# Designing a minibinder against a Solanum TF-B3 domain-containing protein

The target was a TF-B3 domain-containing protein from Solanum.

Target sequence: MNTTTHSAPVQGPQKIRKTITQFEQLKSLLVLPFAFAIAHVFLHWMEEMVQLVDKGNTHCFELLDVTEENNPVNNAGAYVVKMKPCKDYAIICANLFKNRGLSYGDKVELYWDTNSHNFKFKLIN

Starting minibinder: MTIEEIIEGLSQLAAALENDDRESIRELARILRRGLYGQEESEDSERFRRLKEKGRLIIYFVETPPTSEAYRELARFIRELIEQ

Co-folded model of the target and the binder:
Amino acid sequence: MNTTTHSAPVQGPQKIRKTITQFEQLKSLLVLPFAFAIAHVFLHWMEEMVQLVDKGNTHCFELLDVTEENNPVNNAGAYVVKMKPCKDYAIICANLFKNRGLSYGDKVELYWDTNSHNFKFKLIN
Amino acid sequence: MTIEEIIEGLSQLAAALENDDRESIRELARILRRGLYGQEESEDSERFRRLKEKGRLIIYFVETPPTSEAYRELARFIRELIEQ
């Protein structure tokens, strides 16, 4: 029989696969669980930038939608925020939600690409 | 701090994180912080600079009140980092 449900949704340490929740759709944001954000995003960032984000400052980056491998779509102006009252983080990228029509139940894949210094997004159905 | 001292300190920190040994975590973070943020450079290698850069981030997150899950992820990252 298959093993029980995972502690981490991603096969390798760099990617997260998740299902869009009603909350994420309503707020047009993508939740990054705290441990994932630290281990697979922020440990690849400059310390000064991480501290600025934790203090509430905006740092914008590109979010590249690579659902169609040969036709990537750039969503500039994405940024990450620290959520409250929980300790998780969230990516804010309203253009992605609008352009893809993301709804709760949609399955997506996210990762920080250390080579290109941006987030990669893929819609998986 | 020498590269060997940093590696040993980070190895000890990983073990403390895995055991949720908060007293050891605090003491190791204090010791490592002094070495990682110090102005002295005992060598000028790419590995040394990478260890210092990532070590500083590790210390930052250890000193932020993290969850036990974050401790386990930090320990895994440390062990991968020093293995190179």

All structures and effects described here come from prediction rather than measurement, and real binding may differ.

## I58E

The first candidate put glutamate in place of Ile58, which lay in the binder's third helix and only grazed the target's Leu43. The predicted effect was strongly negative, and the starting design remained the incumbent, the best design so far. No reliable binding pose emerged. A charge was probably hard to accommodate beside leucine, or it disturbed the binder's own core.

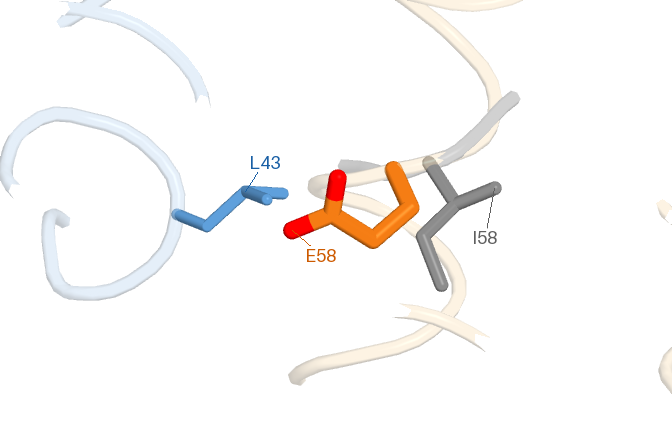
I58E near the target's Leu43, overlaid on the earlier pose, with the old side chain gray, the new one orange and target residues blue. Throughout, dashed lines are the polar contacts of just the one model drawn; the text goes by what most predictions agree on, which may be fewer bonds.

## E73D

Glu73, in the binder's fourth helix, rested against the target's Ala39. Shortening it to aspartate had a positive predicted effect, giving a new incumbent. The pose shifted: Asp73 met the target's Phe34 and Ala35 and formed a salt bridge with Lys87, while the binder's Leu57 and Phe61 reached Phe42 and Phe34, respectively. The benefit may have come from this resettling as much as from the charge pair.

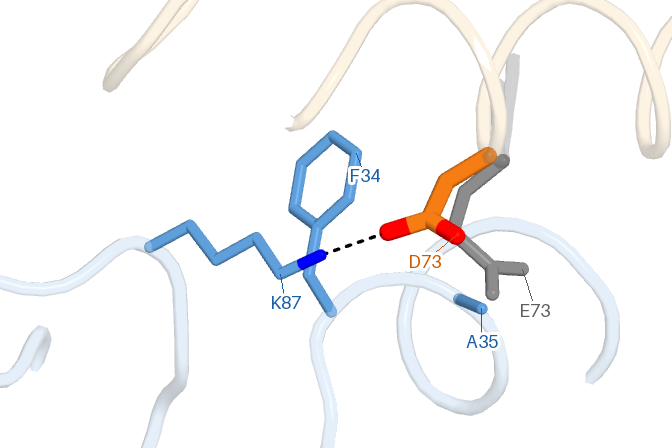
E73D with the target's Phe34, Ala35 and Lys87, the old binder overlaid on the new pose.

## G38E and L57I

The binder's Gly38 sat in a loop without lasting target contact, while Leu57, in helix 3, lay against the target's Phe42, Leu43 and Val50. The predicted effect was positive, and both mutations were carried forward. Glu38 made no stable contact either, and Ile57 traded Phe42 for Glu47. The binder's Arg56 gained a salt bridge to Glu47, and Ile58 settled against Leu43. The branched isoleucine may have seated the helix better, though neither mutation was tested alone.

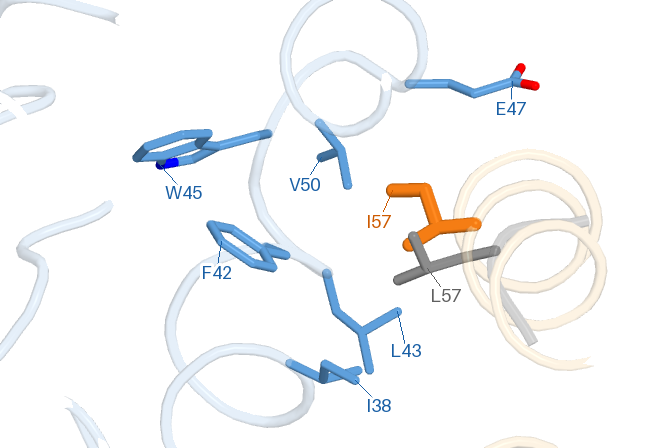
L57I among the target's Phe42, Leu43, Glu47 and Val50.

## Y37D and R56Y

Both original binder residues engaged the target's Glu47: Tyr37 from helix 2 by a hydrogen bond, and Arg56 from helix 3 by a salt bridge. The candidate was dropped for a strongly negative predicted effect. Asp37 lost touch with the target, and Tyr56 merely leaned on Glu47, although the binder's Arg33 picked up a salt bridge there. Removing a positive charge and adding a negative one near a glutamate was plausibly the problem.

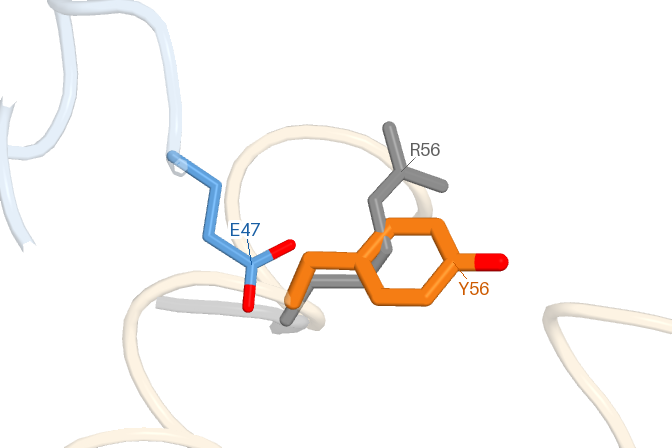
R56Y beside the target's Glu47.

## I58L and A70E

The binder's Ile58 now touched the target's Leu43, and Ala70, in helix 4, touched Phe34. Together these mutations had a positive predicted effect and joined the incumbent. Leu58 preserved the nonpolar contact. Glu70 kept Phe34 and also reached Lys87, while the binder's Pro66 let go of both. A longer, acidic side chain may suit a spot between a ring and a lysine, but the credit could belong to either mutation.

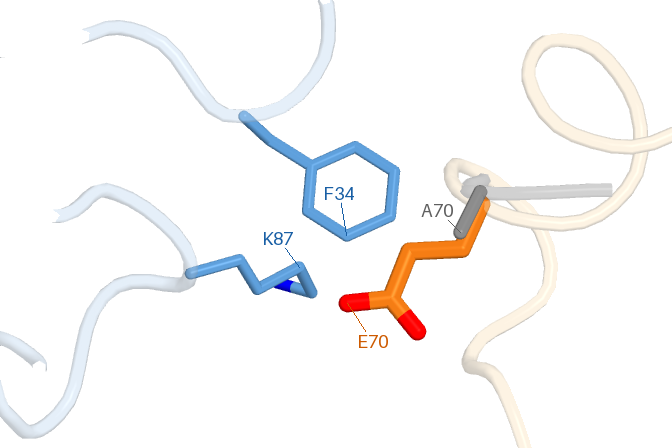
A70E with the target's Phe34 and Lys87.

## Y60R and T67Q

Tyr60, in binder helix 3, lay against the target's Gln51 and Asp54 and hydrogen-bonded to the latter. The binder's Thr67, in a loop, had no consistent contact. The predicted effect was large and negative, so the incumbent stood. Gln67 stayed off the target, while Arg60 retained Gln51 and formed salt bridges with Glu47 and Asp54. These attractive-looking contacts did not explain the loss; perhaps a flexible arginine could not replace the flat, rigid ring.

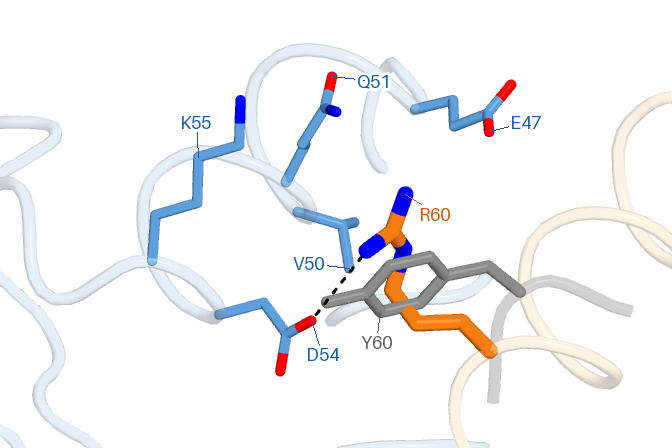
Y60R near the target's Glu47, Gln51 and Asp54.

## P66N

Pro66, in the loop before binder helix 4, no longer held any persistent target contact. With asparagine there, the predicted effect was positive, and the candidate became the incumbent. Asn66 hydrogen-bonded to the target's Lys87, as did the binder's Thr64. The amide offered an acceptor that proline's side chain lacks, and a freer backbone may have helped the loop gather around the lysine.

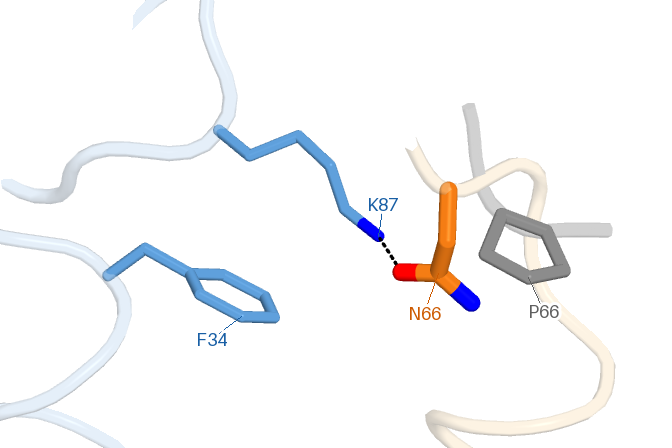
P66N with the target's Phe34 and Lys87.

## L74D

Leu74, in binder helix 4, nestled against the target's Phe34. Aspartate had a sharply negative predicted effect and was discarded. The binder could no longer be placed on the target with confidence. Burying a carboxylate beside an aromatic ring likely cost hydration without supplying a partner, and aspartate also favors helices less than leucine does.

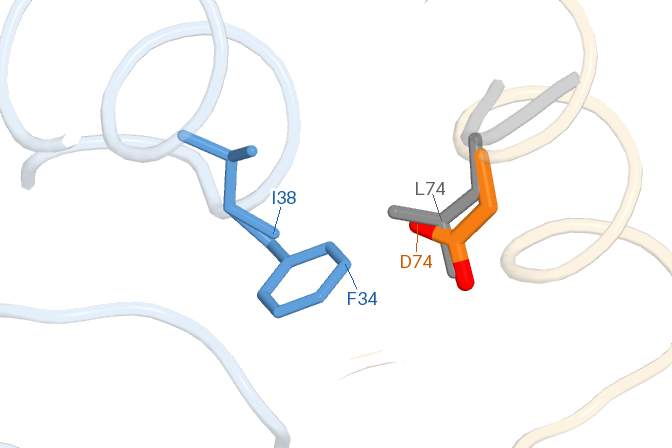
L74D near the target's Phe34 and Ile38.

## Y60V and D73N

The binder's Tyr60 still covered the target's Gln51 and Asp54, whereas Asp73 by now only brushed Phe34 and Ala35. This pair was rejected, its predicted effect being strongly negative. Val60 touched Asp54 without a hydrogen bond, Asn73 skimmed Ala35, and the binder's Asn66 lost its bond to Lys87. Another setback on replacing Tyr60 suggested that its ring and hydroxyl mattered, although both tests included a second mutation.

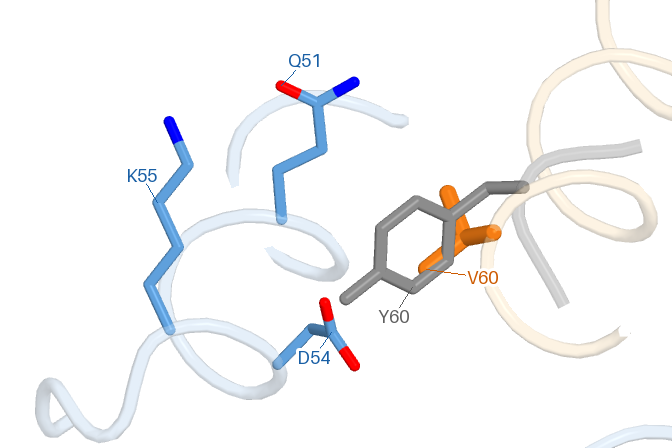
Y60V with the target's Gln51, Asp54 and Lys55.

## K54R and F61E

In binder helix 3, Lys54 touched the target's Leu43, and Phe61 sat among Ile38, Phe42, Val50 and Asp54. A large negative predicted effect left the incumbent in place. No dependable pose was found. Glu61 was the likelier cause, since it put a charge into a mostly hydrophobic patch beside an aspartate, whereas arginine conserved lysine's charge.

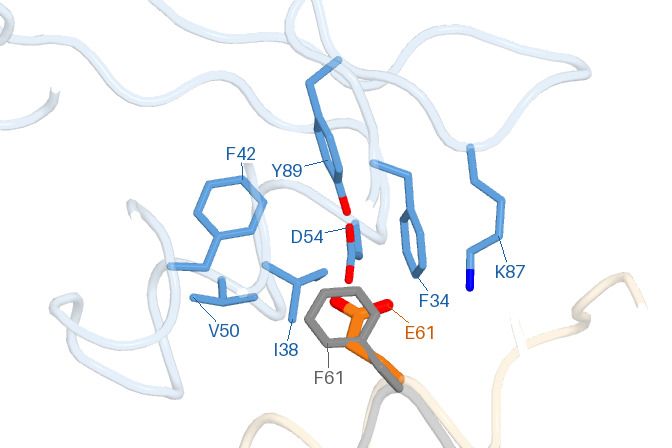
F61E among the target's Ile38, Phe42, Val50 and Asp54.

## R76T

Arg76, in binder helix 4, had only glancing contact with the target's Ala35. The predicted effect of threonine was neutral, and the mutation was not kept. Thr76 just grazed the target's Met1, so this position seemed peripheral to the interface.

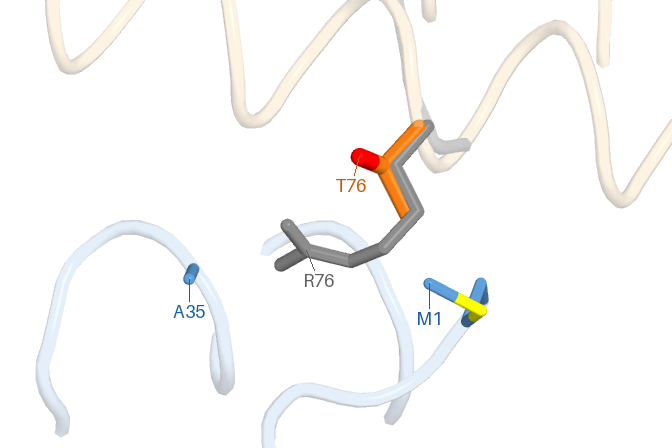
R76T with the target's Met1 and Ala35.

## E70A and L74M

The binder's Glu70 and Leu74 both lay against the target's Phe34, with Glu70 also touching Lys87. Here the predicted effect was heavily negative, and neither mutation was retained. Ala70 kept only Phe34, Met74 made no lasting contact, and the binder's Thr64 and Asn66 lost their hydrogen bonds to Lys87. Glu70 may have helped position that lysine, or Leu74 may have braced this end of the interface.

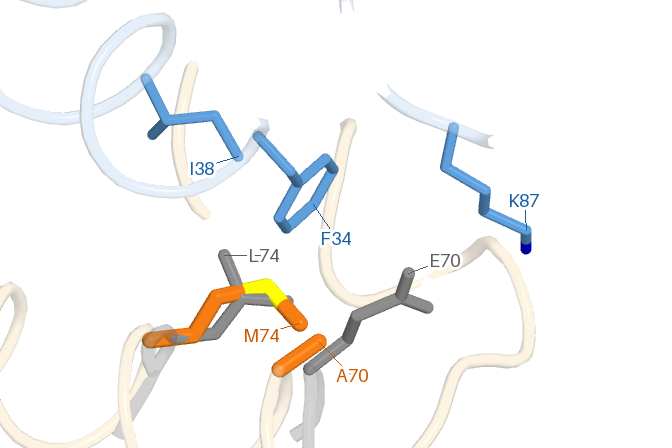
E70A and L74M near the target's Phe34, Ile38 and Lys87.

## D73Q and F77I

In binder helix 4, Asp73 lightly touched the target's Phe34 and Ala35, and Phe77 covered Ala35, Ile38 and Ala39. The pair's predicted effect was positive, making it the new incumbent. Gln73 rested more firmly on Ala35, and Ile77 kept the same partners as phenylalanine. A neutral, longer residue at 73 or a more compact one at 77 may have fitted this alanine-rich surface better. Evidently position 73 did not need a charge.

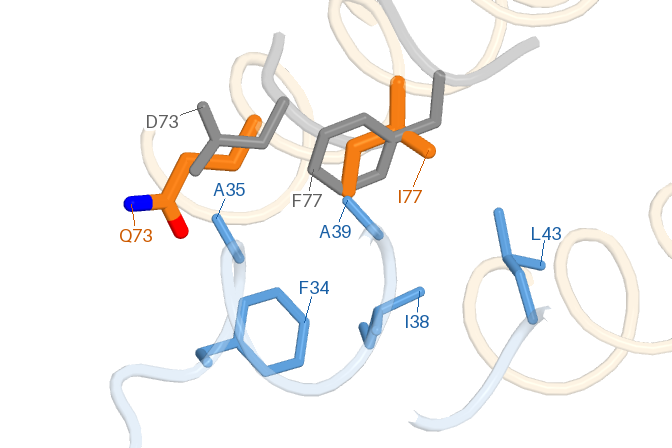
D73Q and F77I facing the target's Ala35, Ile38 and Ala39.

## K54R

This candidate changed only the binder's Lys54, which lay against the target's Leu43. The predicted effect was negligible, so lysine stayed. Arg54 made the same contact, presumably through a similar hydrocarbon stem. That tolerance, although seen in a later incumbent, pointed to F61E as the damaging half of the earlier pair.

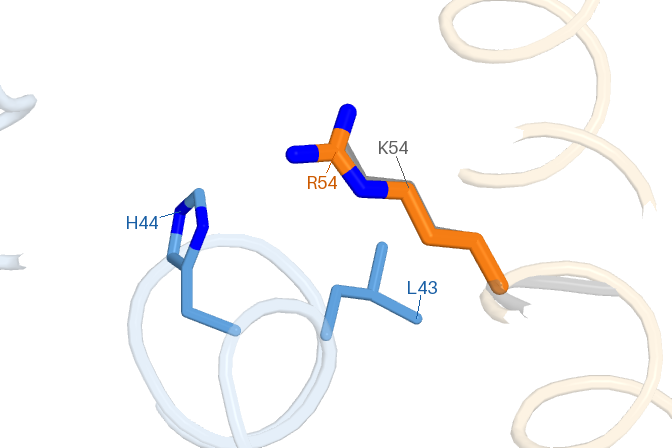
K54R with the target's Leu43 and His44.

## Y37N and T64Q

The binder's Tyr37 hydrogen-bonded to the target's Glu47, and Thr64, in a loop, to Lys87. The predicted effect was essentially nil, and the incumbent was unchanged. Asn37 fell out of contact and Gln64 only brushed Asp54 and Lys87, but the binder's Arg33 formed a salt bridge with Glu47, perhaps compensating. Tyr37 thus looked replaceable, suggesting that the earlier Y37D and R56Y pair had suffered from the added acid or the loss of Arg56.

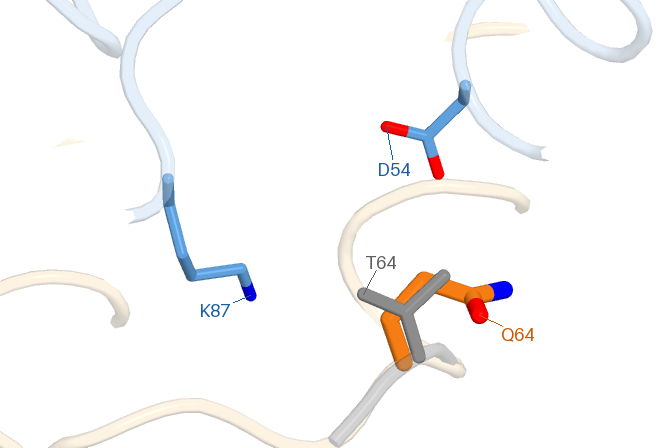
T64Q near the target's Asp54 and Lys87.

## K54L and I77M

The binder's Lys54 touched the target's Leu43, while Ile77 sat on Ala35, Ile38 and Ala39. The predicted effect proved strongly negative, and the candidate was set aside. The pose shifted, leaving Leu54 without a regular partner, Met77 against the target's Gln22, and the binder's Ile57 away from Val50. Either mutation could have unseated the binder; hydrophobicity alone was apparently not enough.

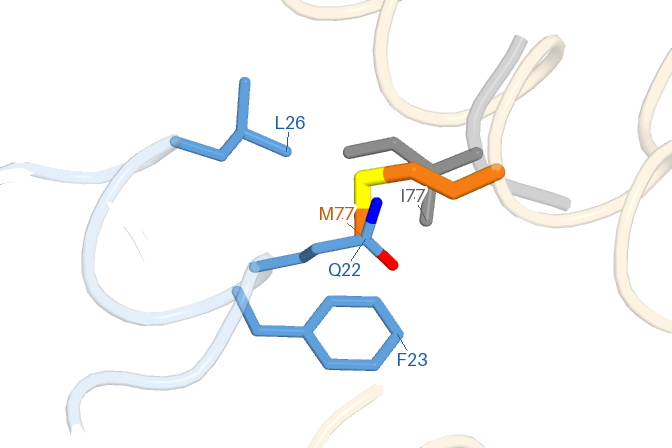
I77M with the target's Gln22, Phe23 and Leu26, the old binder overlaid on the new pose.

## The final design and what the target favored

The best design overall was the candidate that introduced D73Q and F77I. Relative to the start, it carried G38E, L57I, I58L, P66N, A70E, E73Q and F77I. Their combined predicted effect was strongly positive, and the interface was modelled with confidence.

Final minibinder: MTIEEIIEGLSQLAAALENDDRESIRELARILRRGLYEQEESEDSERFRRLKEKGRILIYFVETPNTSEEYRQLARIIRELIEQ

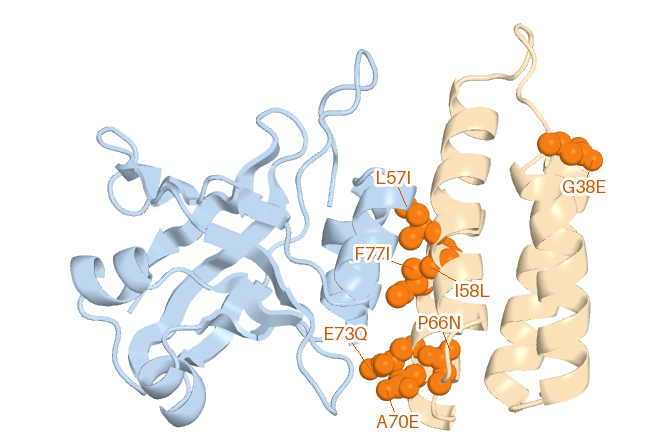
The final complex, with the target pale blue, the binder pale orange and side chains that differ from the start as orange spheres.

The predictions favored a nonpolar center over the target's Phe34, Ala35, Ile38, Ala39, Phe42, Leu43 and Val50. The binder supplied it with aliphatic Ile57, Leu58, Leu74 and Ile77 and aromatic Phe61, flanked by Gln73 and by lysine or arginine at 54.

Around that center, they favored matched polar partners. The binder's Arg56 offered a positive charge to the target's Glu47, and Tyr60 offered a ring and hydroxyl to Gln51 and Asp54. The target's Lys87 was met by hydrogen-bond acceptors from the binder's Thr64, Asn66 and the backbone of Pro65, with acidic Glu70 alongside. Binder positions 37, 64 and 76 tolerated the neutral polar replacements tried.

Above all, the predictions argued against acidic residues at binder positions 58, 61 and 74. Less certainly, because the mutations came in pairs, they disfavored replacing Arg56, Tyr60 or Glu70, or using methionine at 74 or 77.